How can a small protein grip a surface where greasy side chains sit among many charged ones? It has to cover the hydrophobic patches without stranding a charge away from water or pressing like charges together. That is the problem posed by this site, a loop and its flanking helices, on the FdxN element excision controlling factor protein from Crocosphaera.

Target sequence: MIEFRPTFLTKNGKKEFAVLSYEEFLKIKQLLEYLEDLEDLKEAKEEEKDSPSYSLDEVKKMLNMDKITHYQSLIKKILLEYEKLSSQVTDPDIDETLIFDDLRSQYLWFNIGWKNGERVKAISVYVRIKNDKIWIEEDWTEEGIANELLRGDVPKEDIVLAFYDPETRKHTDFAIA

The starting design is a three-helix minibinder of 63 residues: QTLRERFGEQAPRLLRLLRSQGYRVASDPRRAALQFMARITGSSDPEIAAFFRAFREALRRAQ

Predicted complex (target, then binder):
């Protein structure tokens, strides 16, 4: 229930003006905008009555699929940029391999080669999408994949630092699972 | 959790969805959102309008 307490200015015994706090004015303005939106929506429904319709659940599903596609693109962008920077300073005896599986949402930065007679085979970064969240399974970058995701406007609740056990995750600002 | 709370800060997602459905979002994002919302059934008009209000506020902040 919206409640407000105006101060009235009177002239000759008649209420002429009403004075509201700025906060009360903003609430009334928001209510008026809501009523206008409601009327415009009713008009749009009449105009679109012969158009195909969607359930609210279908729309939620569409928005979730768009989210996942966006996360996939962002993860690939981050890894491609990091590969570009790393190739400028990395040992030519080590092959940096990016593996992108969009079907299963698996993203891997793998290093393989031979150096000083020793086999090099190591995962630098392993990221996957699981249960609509980004799981960082392996991350040996200095700046951190999580920070790159935050710069890309991924909310903290959609990021899991999976290289920590679940108890340790409770002490972070990120999602536990 | 209300529809407004879940999707109100998600204006970029809605804009991308609208573009994928063929709406002319760049010229008039409010009209595009209204036309799409008008095609949603199974929820009350007040709930849909509240979701749209959160979307409008997110658009305002993006300017």
């Amino acid at each position: 229930m919206i409640e407000f307490r105006p101060t009235f200015l009177t002239k000759n015994g008649k209420k002429e003006f009403a004075v509201l706090s700025y906060e009360e004015f903003l609430k009334i303005k928001q209510l008026l905008e809501y009523l206008e939106d409601l009327e415009d929506l009713k008009e749009a429904k009449e105009e679109e009555k012969d158009s195909p319709s969607y359930s609210l659940d279908e729309v939620k599903k569409m928005l979730n699929m768009d989210k996942i596609t966006h996360y996939q693109s962002l993860i690939k962008k981050i890894l491609l940029e990091y590969e570009k920077l790393s190739s400028q300073v990395t040992d030519p005896d080590i092959d940096e391999t990016l593996i992108f599986d969009d079907l299963r949402s698996q993203y891997l930065w793998f290093n393989i080669g031979w150096k000083n007679g020793e086999r090099v085979k190591a995962i630098s970064v392993y990221v996957r999408i699981k249960n609509d969240k980004i799981w960082i399974e392996e991350d040996w970058t200095e700046e951190g994949i999580a920070n790159e995701l935050l710069r890309g406007d991924v909310p903290k609740e959609d990021i899991v630092l999976a290289f920590y056990d679940p108890e340790t995750r409770k002490h972070t600002d990120f999602a536990i699972a | 959790q209300t529809l407004r709370e879940r999707f109100g800060e998600q204006a970029p997602r809605l804009l991308r969805l609208l573009r994928s459905q063929g709406y002319r979002v760049a010229s008039d994002p409010r009209r595009a959102a209204l036309q799409f919302m008008a095609r949603i059934t199974g929820s009350s008009d007040p709930e849909i309008a509240a979701f749209f209000r959160a979307f409008r506020e997110a658009l305002r902040r993006a300017q």

All structures and mutation effects here come from computational prediction, and none is measured. Mutations are always in the binder, and each trial is made from and compared with the baseline, the best design so far.

Q: What does R13D+D45L do to the starting design?

A: Predicted affinity is higher, and this becomes the baseline. On helix 3, D45 formed a salt bridge with target K45 and lay against target L41. Leucine gives up the bridge but contacts target L38, L41, K42 and K45, plausibly suiting the leucines and the hydrocarbon stems of the lysines. On helix 1, R13D removes a positive charge that rested on target K67, leaving an aspartate that only grazes the surface. Either mutation could supply the gain.

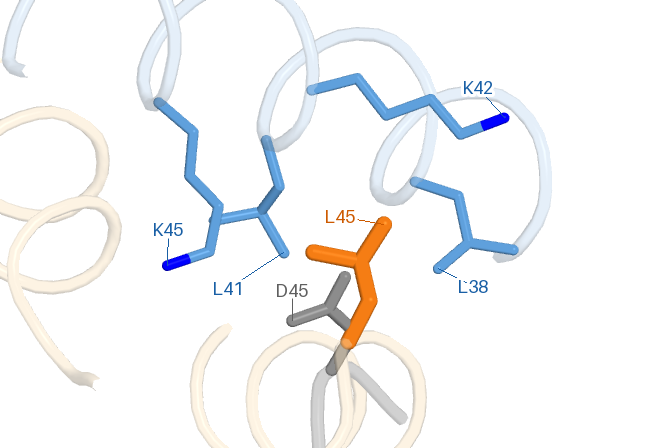
D45L beside target L38, L41, K42 and K45, with the old side chain gray, the new one orange and target residues blue. Dashes in these pictures mark polar contacts in a single prediction; the text follows the consensus of the predictions, so the two can differ.

Q: How does R31E+R39K, both on helix 2, compare?

A: Predicted affinity is far lower, and the binder cannot be placed reliably. R31 paired with target E47, which glutamate would tend to repel. R39 lay against target E48, S51 and Y54, hydrogen bonding to Y54 and the P52 backbone. Lysine keeps the charge but lacks arginine's flat, branched set of hydrogen-bond donors, so both mutations are suspects.

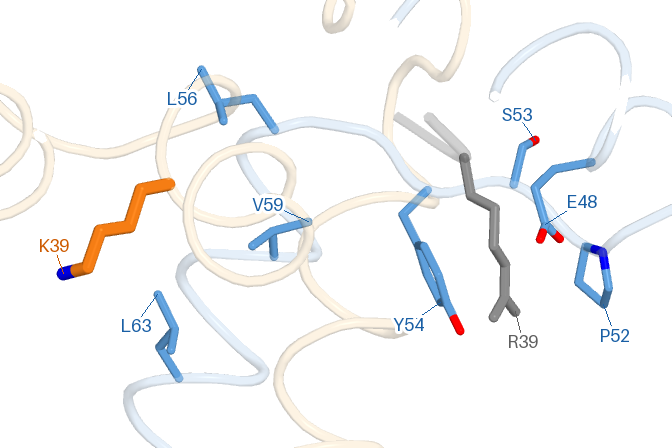
R39K overlaid on the baseline pose, near target E48, P52, S53 and Y54.

Q: What follows from F7E+R39V?

A: This pair has much lower predicted affinity and no dependable pose. Valine cannot reproduce the reach or side-chain hydrogen bonds of R39, while F7E puts a charge where a helix 1 ring leaned on target K60 and L63. Either could account for the drop.

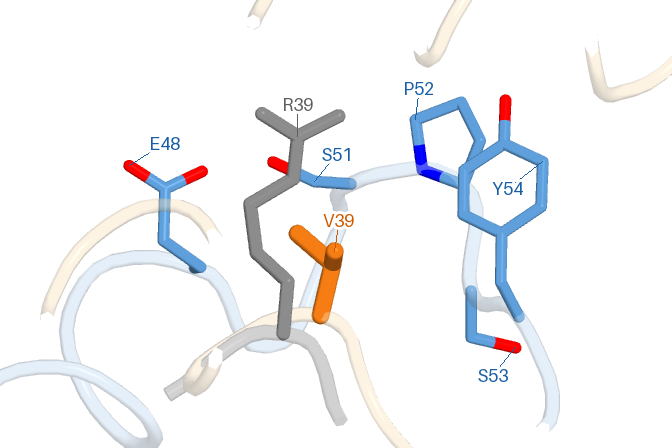
R39V with target E48, S51, P52, S53 and Y54.

Q: What happens with L34K+A38L on helix 2?

A: Predicted affinity falls far below the baseline, and the binding geometry is uncertain. L34 covered target D40, L41 and A44, while A38 sat against target A44 and K45. Lysine may fit the partly greasy patch poorly, and leucine may be too large for alanine's place.

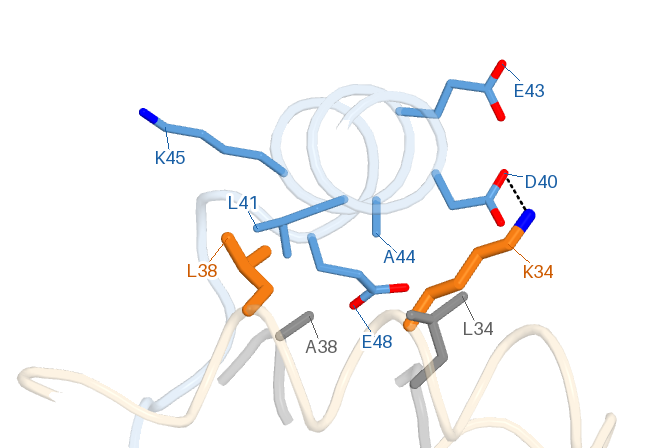
A38L and L34K facing target D40, L41, A44 and K45.

Q: Where does R16L+A38D rank?

A: It is far lower in predicted affinity, with no trustworthy placement. R16L removes the charge that paired with target D66. A38D puts a carboxylate into the close contact with target A44 and K45, where shedding water would probably be costly.

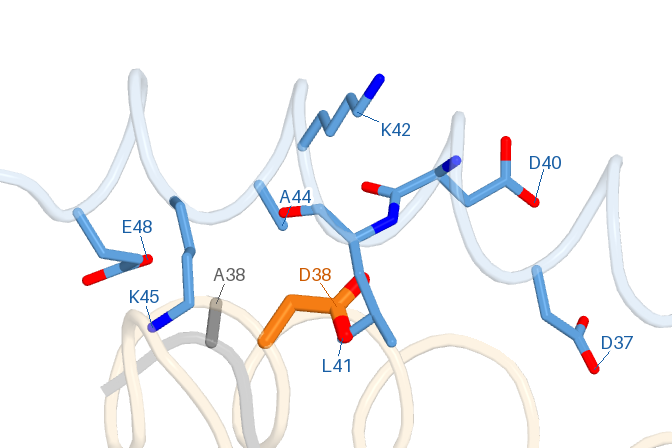
A38D overlaid on the baseline pose, near target L41, A44, K45 and E48.

Q: And A38D+L45M?

A: Again predicted affinity is much lower and the pose is unresolved. Methionine preserves the hydrophobic character of L45, which lies against target L38, L41, K42 and K45. A38D, shared with the previous trial, is the likelier cause, although it is not tested alone.

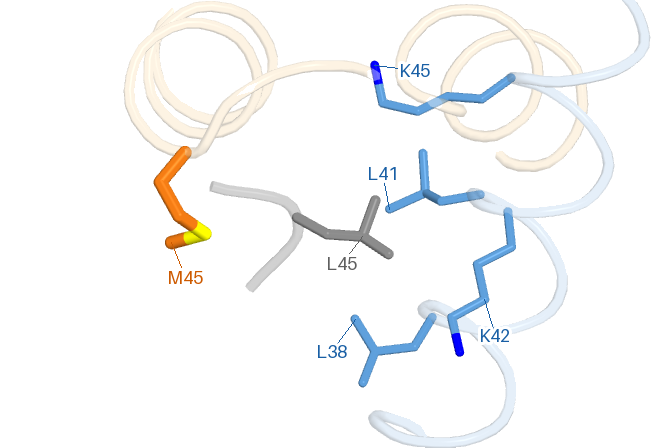
L45M overlaid on the baseline pose, beside target L38, L41, K42 and K45.

Q: What is the effect of R6L+S43F?

A: The pair gives higher predicted affinity and is carried forward. On helix 1, R6 sat close to the like charge of target K60, whereas leucine rests on target V59 and L63. In the loop after helix 2, S43 hardly reached target L56, and phenylalanine now lies against it. Less repulsion and more hydrophobic contact could both contribute, even though binder F7 and L14 lose contact with target L63.

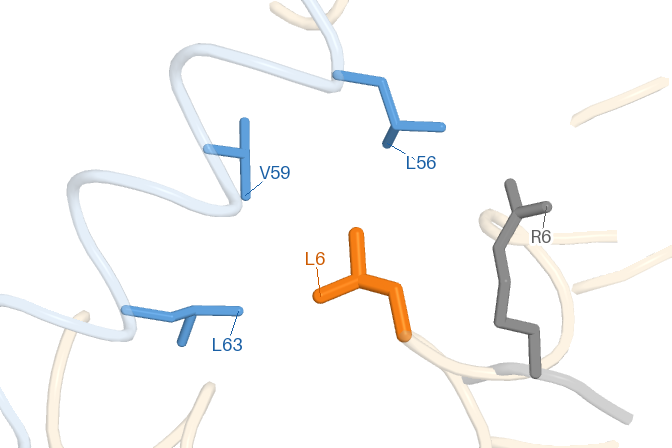
R6L near target L56, V59 and L63, with the old binder overlaid on the new pose.

Q: How does R24D+F51A fare?

A: Predicted affinity is higher, making this the new baseline. Neither loop position 24 nor position 51 on helix 3 holds a steady target contact before or after, so direct contacts do not explain the result. Elsewhere, binder S20 gains a hydrogen bond to target D66 and binder L14 regains target L63. Binder L6 trades target V59 for K60, and binder T2 loses its contacts.

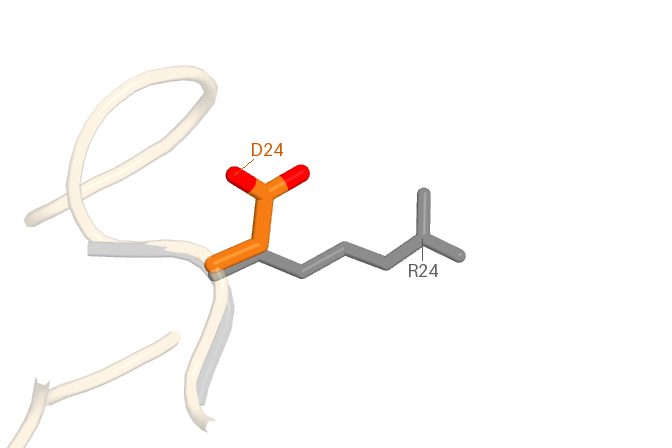
R24D, with no target residue near enough to draw.

Q: What does L6S+F43M do?

A: It lowers predicted affinity. Serine loses the contacts L6 made with target K60 and L63, and methionine only brushes target L56, where F43 sat firmly. Together with the result for R6L+S43F, this suggests that hydrophobic coverage matters at one or both positions.

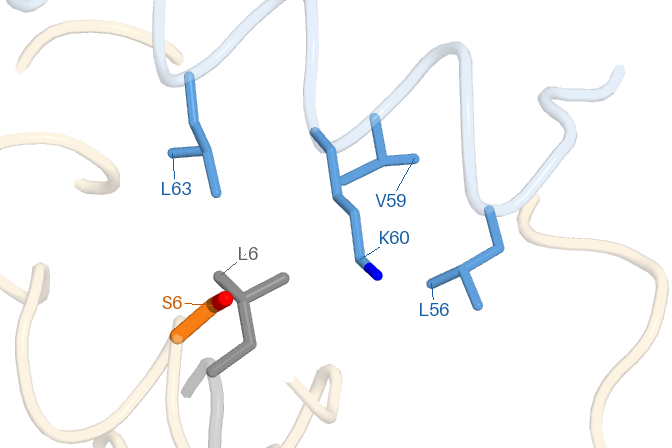
L6S with target L56, V59, K60 and L63.

Q: How does L17F+Q35R compare?

A: Predicted affinity is about the same, so the baseline stays. On helix 1, phenylalanine keeps leucine's contacts with target M62, L63 and D66 and adds a backbone hydrogen bond to D66. On helix 2, R35 turns a glancing contact into a salt bridge with target E48. Contacts lost by binder L14, Q21 and L34 may offset these additions.

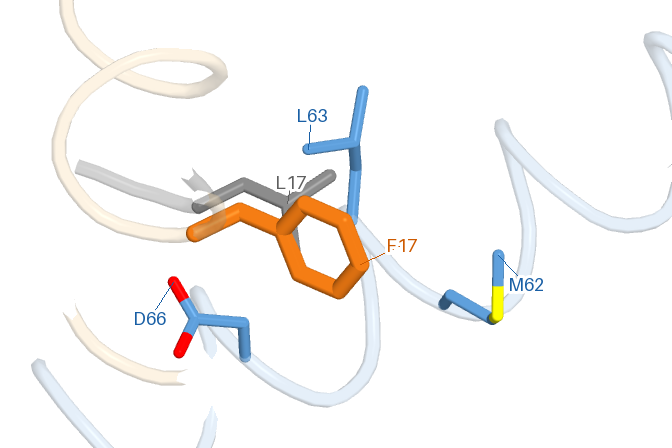
L17F beside target M62, L63 and D66.

Q: What comes of Q10L+I48V?

A: There is little change in predicted affinity, and neither mutation is kept. Position 10 on helix 1 only skims target L63 with either side chain. On helix 3, valine touches target L41 as isoleucine did, so the smaller branched residue appears sufficient.

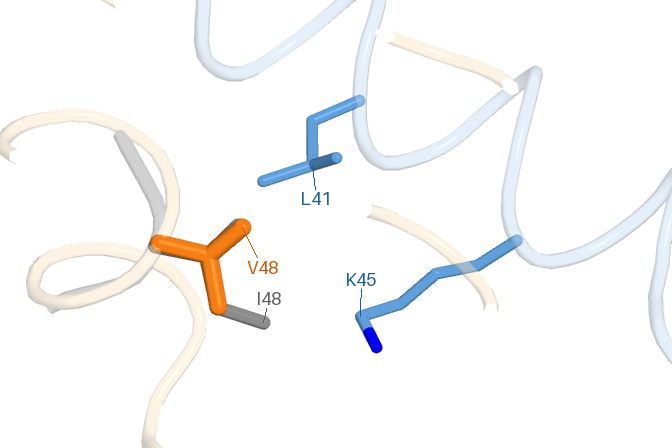
I48V near target L41 and K45.

Q: What about R16M+Q35H?

A: Predicted affinity comes out lower. Methionine keeps the contact R16 made with target H70 but loses the salt bridge to target D66. H35 sits closer than glutamine to target A44, E47 and E48 and hydrogen bonds to E48, so the missing bridge is the more evident cost.

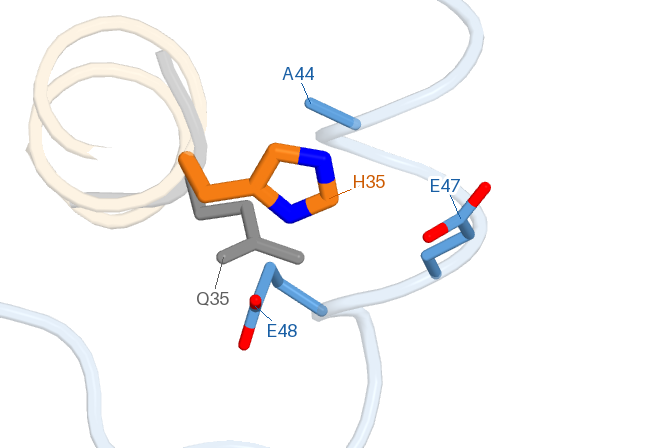
Q35H with target A44, E47 and E48.

Q: Where does L17D+R53H land?

A: Its predicted affinity is far lower. D17 gives up leucine's packing against target M62 and L63 and brings a negative charge beside target D66, which loses its bonds to binder R16 and S20. R53 on helix 3 only grazed target Q30 and E33, so histidine's loss of that contact probably matters less.

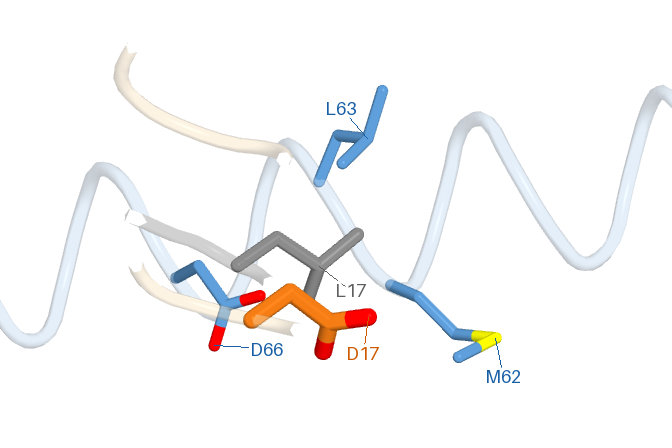
L17D beside target M62, L63 and D66.

Q: What is the result of D13A+L17F?

A: Predicted affinity is essentially unchanged, and the baseline stands. Position 13 stays at the fringe of target L63 and D66. F17 again fills leucine's role while binder L14 and Q21 lose contacts, suggesting that the ring fits without net benefit.

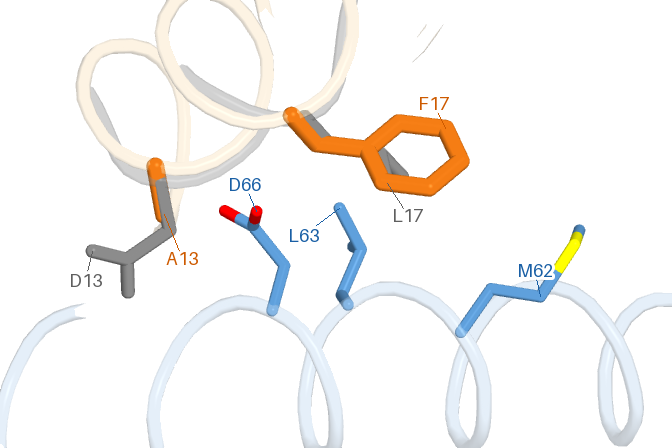
L17F and D13A with target M62, L63 and D66.

Q: How does Q35R+T41Q fare?

A: The pair leaves predicted affinity about level and is not carried forward. R35 again pairs with target E48. In the binder's loop, Q41 loses threonine's side-chain hydrogen bond to the target Y54 backbone but lies against target Y54 and S55. Its backbone-to-backbone bond with Y54 survives, which may explain the tolerance.

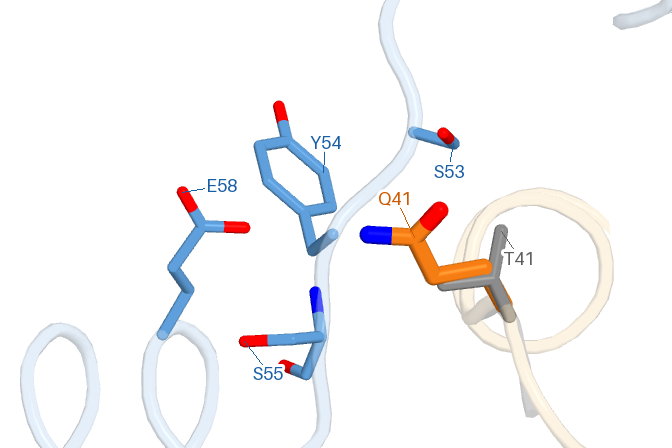
T41Q near target S53, Y54, S55 and E58.

Q: What happens with L17G+F52W?

A: Much lower predicted affinity results. Glycine has no side chain to cover target M62 and L63 and tends to destabilize helices, and the bridge from binder R16 to target D66 disappears too. On helix 3, W52 contacts target D37 as phenylalanine did, which points toward L17G as the cause.

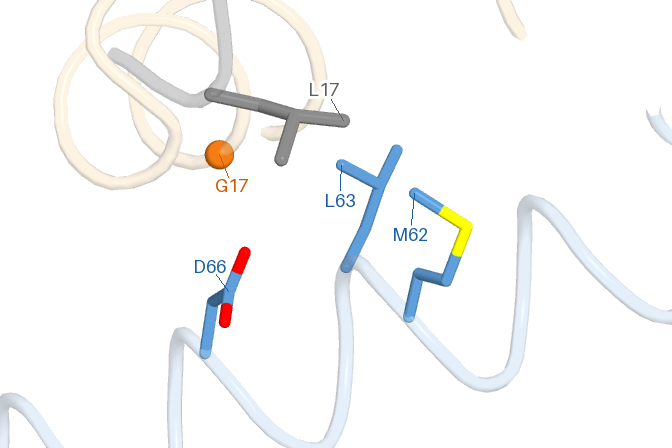
L17G beside target M62, L63 and D66.

Q: What does L14V+L17D, both on helix 1, do?

A: Predicted affinity is far lower, and the binder shifts position. V14 retains the contact with target L63, but D17 leaves target M62 and sits near the like charge of target D66, whose bridge to binder R16 is lost. The resemblance to L17D+R53H supports a need for a hydrophobic residue at 17.

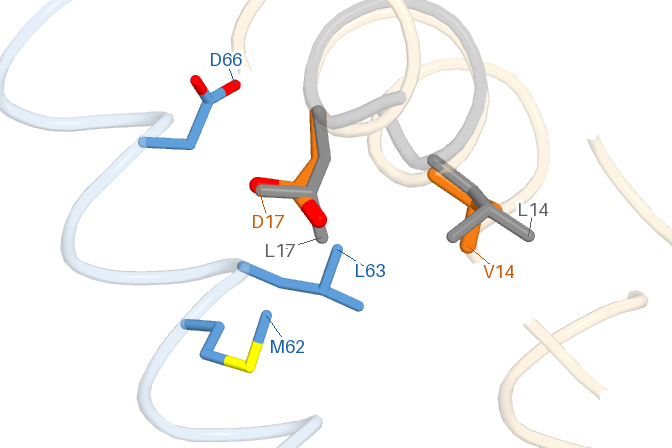
L17D and L14V with target M62, L63 and D66.

Q: How does R16H+F36M compare?

A: It ranks much lower in predicted affinity, and the pose moves. R16 engaged target D66 and H70, and F36 on helix 2 nestled against target Y54, V59 and M62. Neither replacement keeps a steady contact. Histidine is shorter than arginine and mostly neutral, and methionine lacks a flat aromatic face, so either could be responsible.

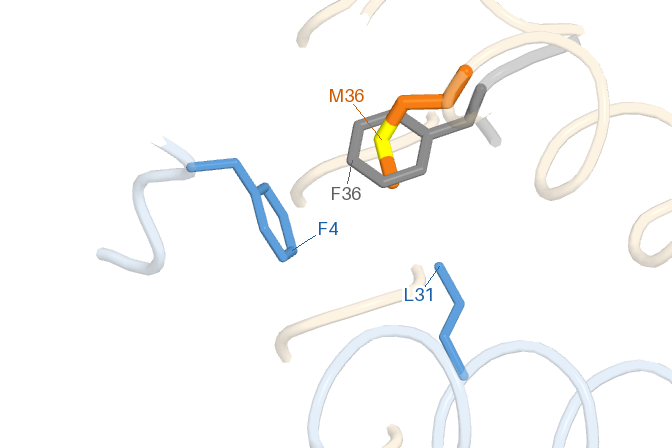
F36M near target F4 and L31, with the old binder overlaid on the new pose.

The best design overall carries R6L+R13D+R24D+S43F+D45L+F51A. Its interface is confidently modelled, and its predicted affinity is far higher than that of the start.

Final sequence: QTLRELFGEQAPDLLRLLRSQGYDVASDPRRAALQFMARITGFSLPEIAAAFRAFREALRRAQ

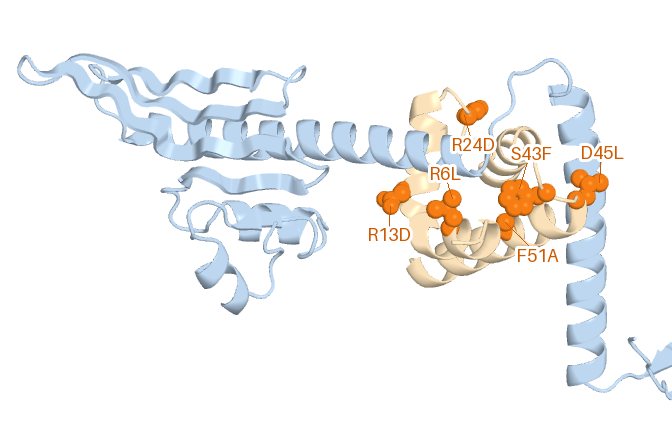
The final complex, with the target pale blue, the binder pale orange and the side chains that differ from the start as orange spheres.

Because the mutations come in pairs, preferences at single positions are inferences. The predictions favor hydrophobic coverage of both target helices. Binder L6, L14, L17, F36, I40 and F43 cover the patch formed by target Y54, L56, V59, M62 and L63, with leucine or phenylalanine serving at 17. On the other side, a small alanine at 38 fits against target A44 and K45, while leucine at 45 and isoleucine or valine at 48 meet target L41.

Among polar contacts, the predictions favor arginine at 39 for hydrogen bonding to the target's loop and arginine at 16 for pairing with target D66. Backbone bonds from binder positions 39 and 41 hold target Y54, and binder R30, R31 and R56 complement the acidic stretch of target D37, D40 and E47, although an extra bridge from 35 brings no evident gain. The changes to avoid, by these predictions, are aspartate or glycine at 17, bulk or charge at 38, replacement of R16 or R39, and like charges facing each other across the interface.